# An antibody at the amino terminus of an arsenate reductase

The methionine that begins the target, an arsenate reductase (glutaredoxin) from Bdellovibrionales, lay between the heavy chain (HC) and light chain (LC) of the starting antibody Fv. To either side, the antibody's loops reached across strands and helices. All structures and effects on binding described here were computed, and none has been tested by experiment.

Target sequence: MRDVIIFHNPKCSKSRETLELLKSNKIQPEIIEYLKTPLNKDKLLQLMALYKGDVRDFVRTKEDLFKELRPTITNKEEIATLLEKHPKLMERPLVVTSDRAAFGRPPEKVLELLT

Starting design: VH: EVKLVESGGGLVKPGGSLKLSCAASGFDFNKYAMSWVRQTPEKRLEWVATIGPWRGRIYSLDSVKGRFTFFRDNARNTLYLQMSSLRSEDTAMYFCSRDSSDSELDYWGQGTLVTVSS VL: DVLMTQTPLSLPVGLGDQASISCRSSQSLLVGKGINFLEWYLQKPGQSPKLLIYKASNRFSGVPDRFSGSGSGTDFTLKISRVEAEDLGVYYCFQSLEAPLTFGGGTKLEIK

Backbone model:
Amino acid sequence: MRDVIIFHNPKCSKSRETLELLKSNKIQPEIIEYLKTPLNKDKLLQLMALYKGDVRDFVRTKEDLFKELRPTITNKEEIATLLEKHPKLMERPLVVTSDRAAFGRPPEKVLELLT
Amino acid sequence: EVKLVESGGGLVKPGGSLKLSCAASGFDFNKYAMSWVRQTPEKRLEWVATIGPWRGRIYSLDSVKGRFTFFRDNARNTLYLQMSSLRSEDTAMYFCSRDSSDSELDYWGQGTLVTVSS
Amino acid sequence: DVLMTQTPLSLPVGLGDQASISCRSSQSLLVGKGINFLEWYLQKPGQSPKLLIYKASNRFSGVPDRFSGSGSGTDFTLKISRVEAEDLGVYYCFQSLEAPLTFGGGTKLEIK
Repeated sequence: MRDVIIFHNPKCSKSRETLELLKSNKIQPEIIEYLKTPLNKDKLLQLMALYKGDVRDFVRTKEDLFKELRPTITNKEEIATLLEKHPKLMERPLVVTSDRAAFGRPPEKVLELLT
Repeated sequence: EVKLVESGGGLVKPGGSLKLSCAASGFDFNKYAMSWVRQTPEKRLEWVATIGPWRGRIYSLDSVKGRFTFFRDNARNTLYLQMSSLRSEDTAMYFCSRDSSDSELDYWGQGTLVTVSS
Repeated sequence: DVLMTQTPLSLPVGLGDQASISCRSSQSLLVGKGINFLEWYLQKPGQSPKLLIYKASNRFSGVPDRFSGSGSGTDFTLKISRVEAEDLGVYYCFQSLEAPLTFGGGTKLEIK
């Protein structure tokens, strides 16, 4: 069973393209708009545990807010604390399955979760 | 070692209720979807439901919606199936299975028998 | 709903023979760049089903290499290159792409 979740921002073109790509491949993801329903620290840590890349990928470091705060992001705990407080700093879309996660940047990358 | 053990099956009359359990061990239960599959007396296999690990999203057969309630207790590593309004066609061996995004229904329990007979 | 049709319903074979089981889906199970959401299971007498092949062609852990899966889209085949007594039982194909998830009707592999 494809139990897929997309952490979605409908104002982001990559997030919309990734959602449509999943639908075109017969995947009906659960959509979580993380800016409207913010993730707590425990949930963020769970998401990072599914991700096999560098957990710093979760943080949008080019945002003006990130440059203003200049936070430490050297480990999962620091990243989770930052993103709980500032959800707009979270990279999107994030697509997760029961045991893996990928960012839809480019959108096609999320199809690797199916392999 | 992945291990799944179903229990709670039995003989019930039509319209009756029964609660099935599936005790899981040997893996991180919180990270896996879990499924119920039943096998009829004619040996047909029928997927019944899947419960996602993350938010407990439920996918199920339309024929059991409103009669079967599916839930999981991640703290106890246990999957549950509450059956009500049972019908003769619900008679089956009920298996739980781990539902992996890699290998799908990869480990199965031994099953628990549900017999619905007047 | 995706209908899964297995043939044959019964397959008598001699020990050491090759066996071939067909599964056809009413809709394509192919996603992306060649991922087919089709599984094969073996249920031996008195046992629960056991996974043999996932995503059409990948052998699950501990499955002997005499089992192979092939096919794509709507047509799939399980082959057993040299049947052994322990291979007897009922084989089921399963589509794992679209709910309601559905099994084939089964193929009974038996001696003679």

Numbering is sequential along each chain. Antibody residues are marked HC or LC, and unmarked residues belong to the target.

## The heavy-chain salt bridges

The first candidate changed HC lysine 31 to glutamine, HC arginine 55 to tyrosine and HC tyrosine 59 to glutamate. The lysine had grazed Ser98, the arginine had paired with Glu30 and lain against Ile32, and the tyrosine had touched Met1 and hydrogen-bonded to Asp3. The candidate ranked far lower than the start and yielded no reliable pose. Removing positive charge and adding negative charge near two target carboxylates may have been responsible.

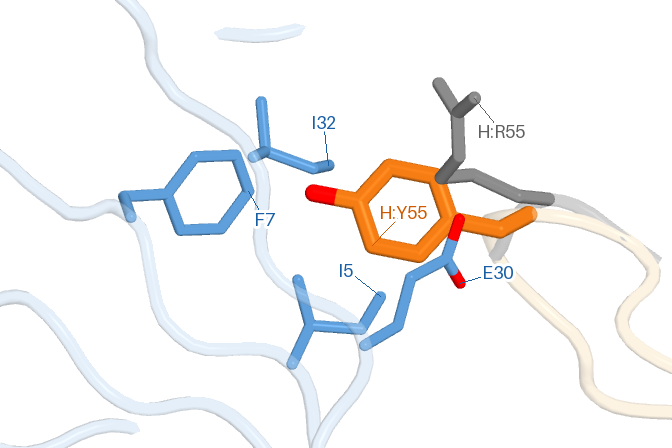
HC arginine 55 to tyrosine, overlaid on the earlier pose, with the old side chain gray, the new one orange and target residues Ile5, Phe7, Glu30 and Ile32 blue. Here and below, any dashes link polar atoms that lie close in one sampled model; only those that persist from model to model count as bonds in the text.

Next, HC aspartate 102 to tryptophan was combined with LC glycine 32 to threonine and LC isoleucine 35 to tyrosine. The original residues had supplied, respectively, a salt bridge to Arg100, a backbone hydrogen bond to Asn25 and packing against Leu114 and Thr115. The set was predicted to impair binding severely. No dependable complex emerged, so the lost charge and added bulk remained only suspects.

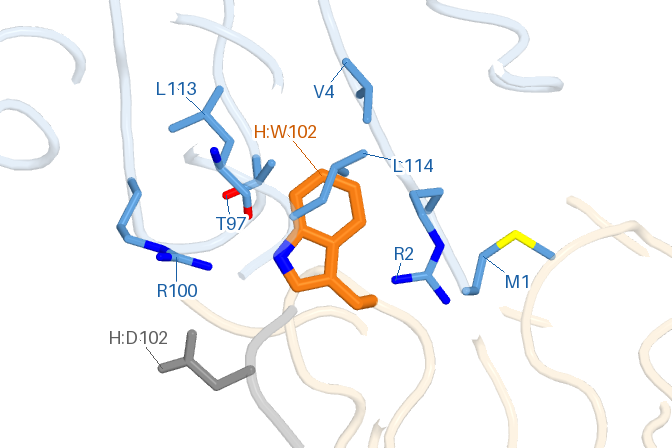
HC aspartate 102 to tryptophan, overlaid on the earlier pose near Arg2, Arg100 and Leu114.

## CDR-L1 and the patch around Asn25

LC glycine 32 to glutamate altered a residue that had met Asn25 through a backbone hydrogen bond. This candidate came out far ahead in the prediction and became the best design so far. The glutamate kept the bond and rested against Asn25 and Leu111, while LC Lys33 also reached Leu111. A side chain here probably covered surface that glycine had left open.

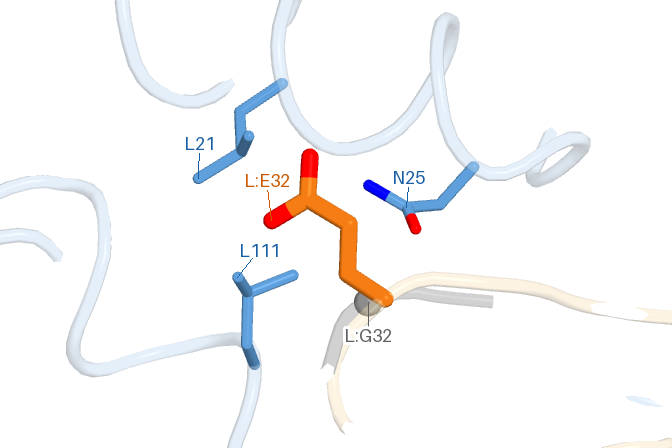
LC glycine 32 to glutamate beside Leu21, Asn25 and Leu111.

To that design were added HC serine 100 to glycine, LC lysine 33 to valine and LC leucine 97 to isoleucine. The serine had lacked a steady partner, the lysine had touched Leu111, and the leucine had touched Lys26. The candidate ranked higher, and all three substitutions were carried forward.

In a shifted pose, LC Val33 made a backbone hydrogen bond to Asn25 and nestled among Asn25, Leu111, Leu114 and Thr115. LC Ile97 stayed on Lys26 and HC Gly100 brushed Ser98. CDR-H1 gained contacts with Asp3, Leu50 and Ser98, while some HC packing on Met1 disappeared. Valine plausibly suited the leucine-rich patch better than lysine, although its contribution was not isolated.

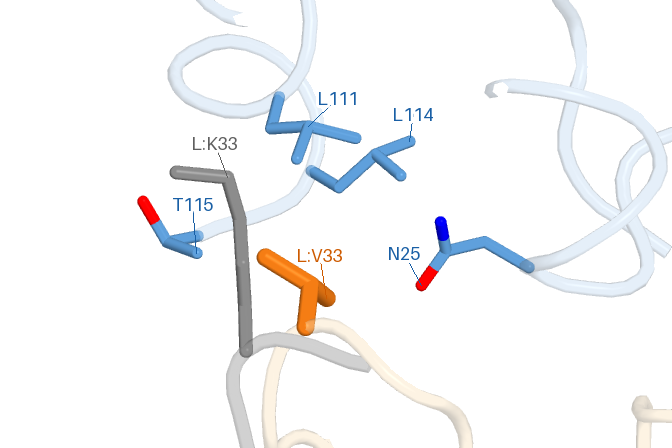
LC lysine 33 to valine among Asn25, Leu111, Leu114 and Thr115, with the old binder overlaid on the new pose.

LC valine 33 to isoleucine and LC isoleucine 97 to leucine revisited that patch and Lys26. They came with LC serine 96 to aspartate, where serine had hydrogen-bonded to Arg2 and the Met1 backbone. This combination fell far behind in the prediction. It could not be placed confidently on the target, leaving the cause unresolved.

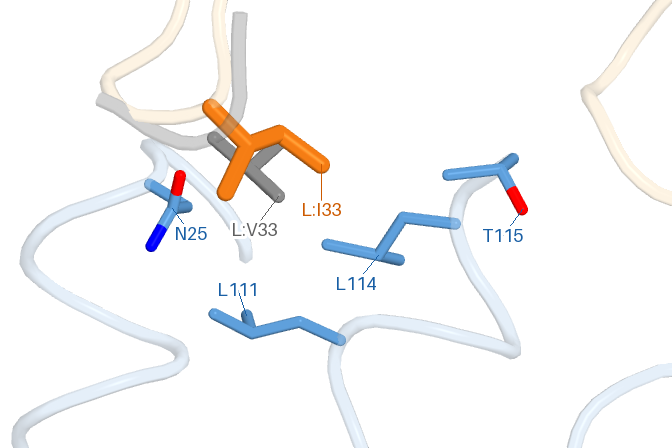
LC valine 33 to isoleucine near Asn25, Leu111, Leu114 and Thr115.

LC valine 33 to leucine, made alone, enlarged the residue seated between Asn25 and the two target leucines. It ranked far lower. Leucine kept the backbone bond and most of the packing but no longer lay against Asn25, and HC hydrogen bonds to Gln28 and Ser98 vanished. The patch apparently selected for compact shape as well as hydrophobicity.

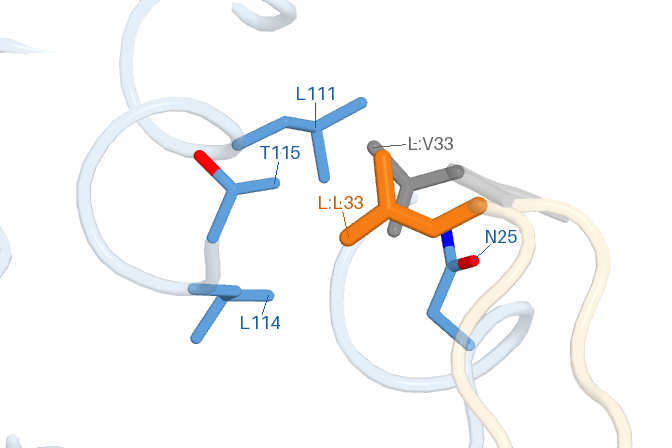
LC valine 33 to leucine against Asn25, Leu111, Leu114 and Thr115.

Another candidate joined HC glycine 100 to threonine with LC valine 31 to isoleucine and LC isoleucine 97 to leucine. The glycine had skimmed Ser98, both LC residues had touched Lys26, and the valine had also met Asn25. The substitutions were predicted to impair binding greatly. The pose moved, LC Ile31 lay on Leu114 instead, and CDR-H1 lost its packing despite new contacts elsewhere with Met1. Larger side chains may have displaced the earlier arrangement.

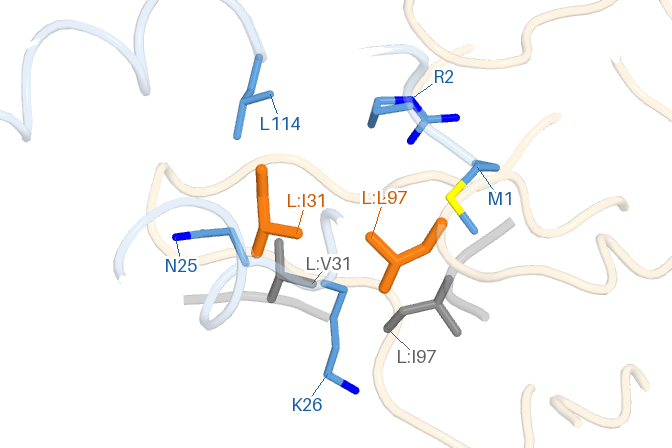
LC valine 31 to isoleucine and LC isoleucine 97 to leucine, with Asn25, Lys26 and Leu114.

## CDR-H2 along the target strands

HC proline 53 to tyrosine replaced a residue that had only brushed Ile5 and Glu30. It came out behind in the prediction. The ring lay on Ile5 and Ser98 and hydrogen-bonded to the Thr97 backbone, but bonds from HC Arg55 to Glu30 and LC Ser96 to Arg2 were lost. Those losses seemingly outweighed the local gain.

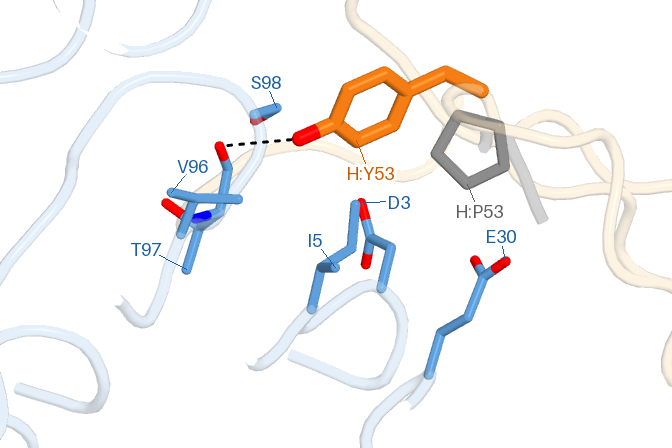
HC proline 53 to tyrosine near Ile5, Thr97 and Ser98.

HC tyrosine 32 to asparagine, HC arginine 55 to leucine and HC glutamate 104 to glutamine followed. The tyrosine had rested on Ser98, the arginine had contacted Glu30, Ile32 and Thr37, and the glutamate had paired with Arg2. Predicted binding was essentially unchanged, and the candidate was not kept. HC Asn32 scarcely reached Ser98, HC Gln104 turned to Met1, and HC Leu55 preserved the packing and the backbone bond to Glu30. Positive charge at HC position 55 thus appeared dispensable in this pose.

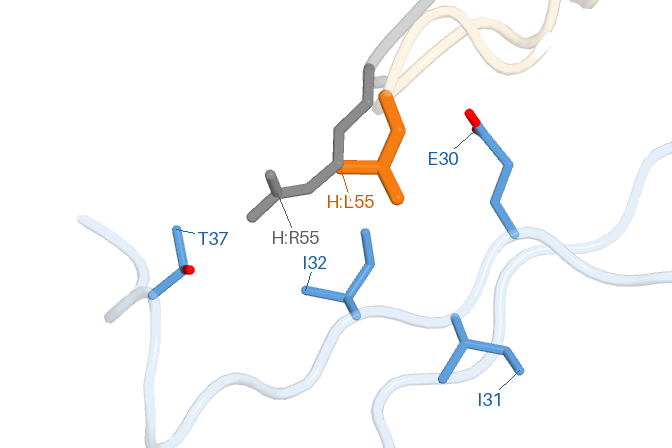
HC arginine 55 to leucine beside Glu30, Ile32 and Thr37.

HC asparagine 30 to leucine was then tried with HC arginine 57 to valine and LC phenylalanine 37 to tryptophan. The asparagine had made no lasting contact, the arginine had bonded to the Gln28 and Pro29 backbone, and the phenylalanine had covered Arg2 and Ile27. The result ranked lower. Valine still touched Glu30 but could not supply those bonds, tryptophan made only glancing contacts, and leucine found no partner. Either of the first two changes could explain the decline.

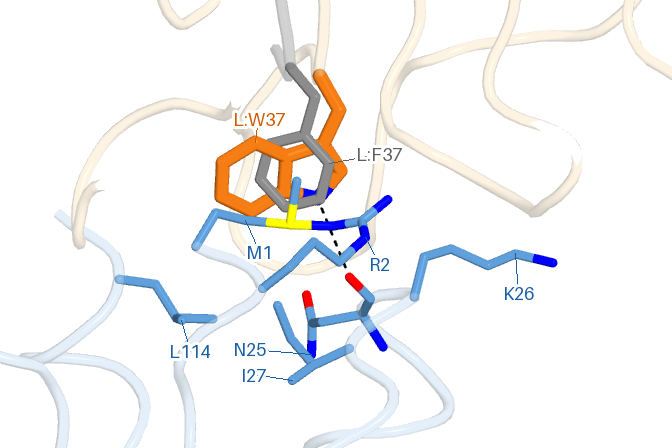
LC phenylalanine 37 to tryptophan near Arg2, Asn25, Ile27 and Leu114.

HC proline 53 to leucine accompanied LC glutamate 32 to lysine and LC phenylalanine 37 to isoleucine. The proline had sat loosely by Ile5, the glutamate had bonded to Ser24 and Asn25, and the ring had met Arg2 and Ile27. The prediction put this candidate far behind. Without a trustworthy pose, the charge reversal could not be separated from the changes in shape.

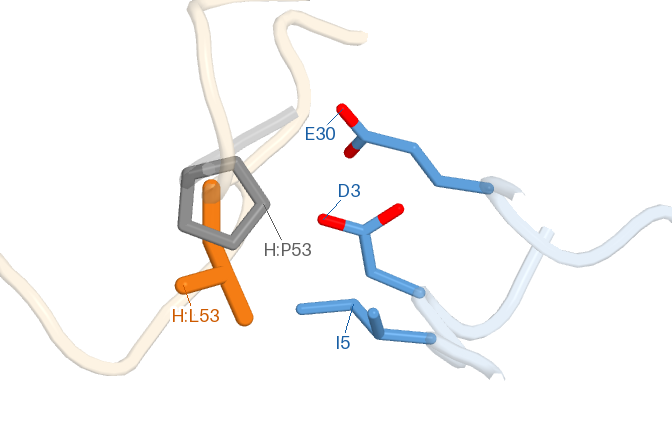
HC proline 53 to leucine near Asp3, Ile5 and Glu30.

HC proline 53 to phenylalanine, at the same loose contact, came with HC arginine 57 to leucine and LC serine 96 to leucine. The arginine had bonded to Gln28 and Pro29, and the serine to Met1 and Arg2. The candidate ranked about level and was set aside. Phenylalanine spread over Asp3, Ile5, Thr97 and Ser98, HC Leu57 kept only the packing on Glu30, and LC Leu96 kept the backbone bond to Met1. New packing may have offset lost hydrogen bonds.

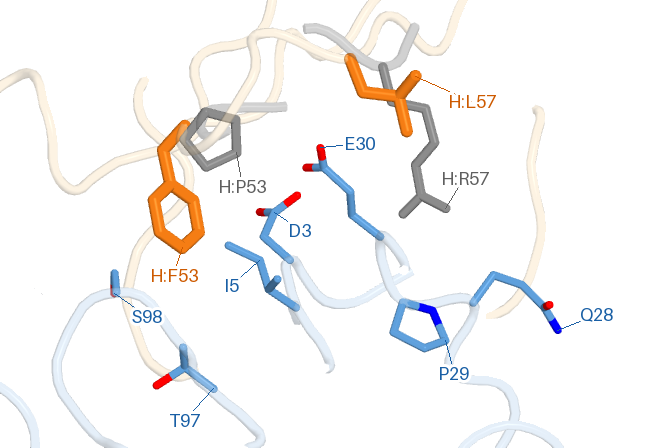
HC proline 53 to phenylalanine and HC arginine 57 to leucine, with Ile5, Gln28, Glu30 and Ser98.

## CDR-H3 and the surroundings of Arg2

HC asparagine 30 to leucine, HC tyrosine 32 to leucine and HC aspartate 102 to leucine replaced, in turn, an unengaged residue, a contact with Ser98 and the partner of Arg100. Together they were predicted to impair binding sharply. Each leucine merely grazed the target, and Arg2 lost its salt bridges to HC Glu104 and LC Glu39. Disruption of this charged network was a likely cause.

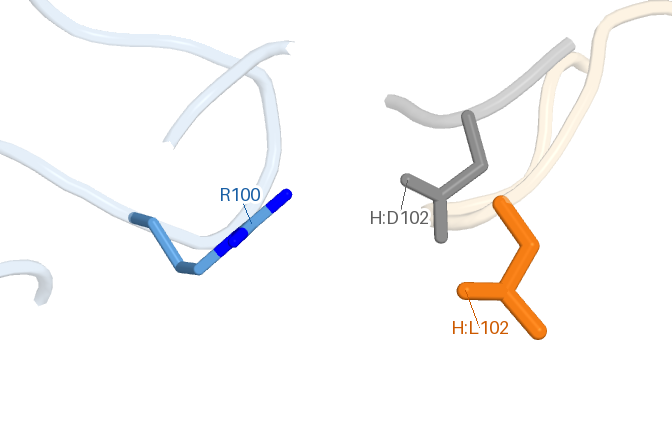
HC aspartate 102 to leucine beside Arg100.

HC serine 103 to phenylalanine changed a residue in light contact with Arg2. It ranked much lower. The ring pressed against Arg2, Val4 and Leu114, but HC Glu104 lost its salt bridge and HC Ser101 its bond to Ser98. The bulk probably pushed neighboring polar groups out of position.

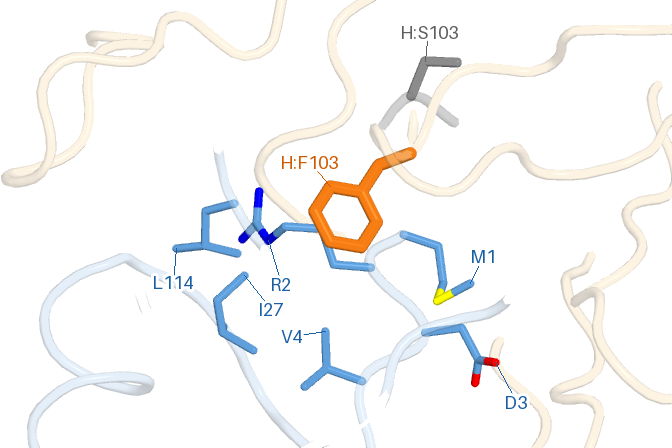
HC serine 103 to phenylalanine among Arg2, Val4 and Leu114.

HC arginine 55 to asparagine, HC glutamate 104 to asparagine and LC glutamate 32 to asparagine were made together. The arginine had lain along Glu30 and Ile32 and bonded to Thr37, the HC glutamate had paired with Arg2, and the LC glutamate had engaged Ser24 and Asn25. The trio was predicted to improve binding and was carried forward.

HC Asn55 retained the Glu30 and Ile32 contacts, HC Asn104 hydrogen-bonded to Arg2 and the Met1 backbone, and LC Asn32 bonded to the Ser24 backbone while keeping its link to Asn25. Short neutral amides may have matched these exposed polar groups well, though none could be credited alone.

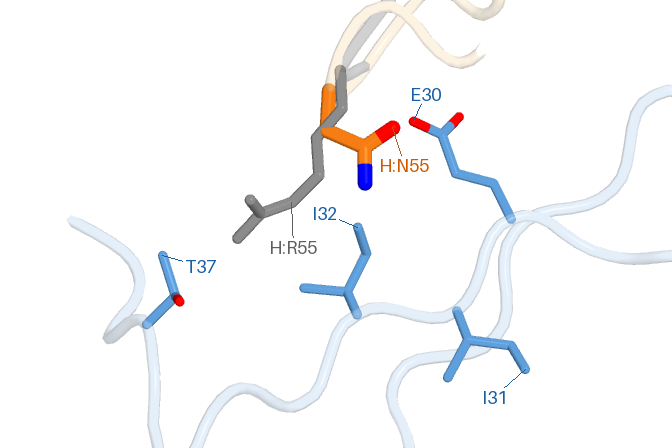
HC arginine 55 to asparagine beside Glu30, Ile32 and Thr37.

On this background, HC serine 103 to tryptophan again replaced the slight contact with Arg2. It came out far behind in the prediction. The indole reached Arg2, Val4, Ile27 and Leu114, but HC Asp102 lost its salt bridge to Arg100. As with phenylalanine, extra packing apparently came at the expense of a nearby ion pair.

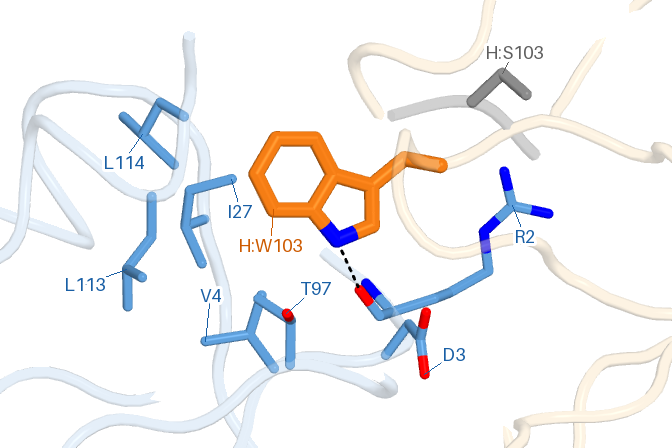
HC serine 103 to tryptophan among Arg2, Val4, Ile27 and Leu114.

## The interface as a whole

The best design overall was the candidate with the three new asparagines, which ranked far higher than the start and had a confidently modeled interface. It carried HC Asn55, HC Gly100, HC Asn104, LC Asn32, LC Val33 and LC Ile97.

Final design: VH: EVKLVESGGGLVKPGGSLKLSCAASGFDFNKYAMSWVRQTPEKRLEWVATIGPWNGRIYSLDSVKGRFTFFRDNARNTLYLQMSSLRSEDTAMYFCSRDGSDSNLDYWGQGTLVTVSS VL: DVLMTQTPLSLPVGLGDQASISCRSSQSLLVNVGINFLEWYLQKPGQSPKLLIYKASNRFSGVPDRFSGSGSGTDFTLKISRVEAEDLGVYYCFQSIEAPLTFGGGTKLEIK

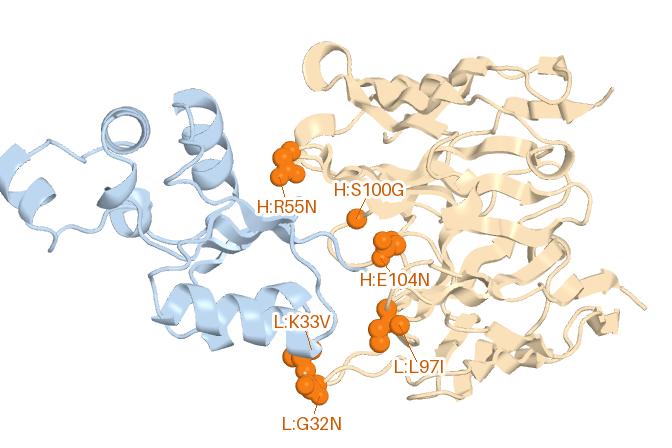
The final complex, with the target pale blue, the binder pale orange and side chains that differ from the start as orange spheres.

The predictions favored a polar center flanked by fitted hydrophobic contacts. At the center, HC Asn104 and the LC Ser96 backbone held Met1, while the carboxylates of LC Glu39 and HC Asp102 paired with Arg2 and Arg100. On one flank, HC Trp54, never varied, covered the patch around Ile5, Phe7 and Leu47, and HC Asn55 and HC Arg57 hydrogen-bonded along Gln28 to Glu30. On the other, the favored arrangement had a hydrogen-bonding side chain at LC 32, a compact valine at LC 33 and phenylalanine at LC 37.

Single substitutions argued against leucine at LC 33, tyrosine at HC 53 and large aromatic rings at HC 103. Combined substitutions suggested, less directly, keeping the aspartate at HC 102. Added packing was generally not favored when it cost the surrounding hydrogen bonds and salt bridges.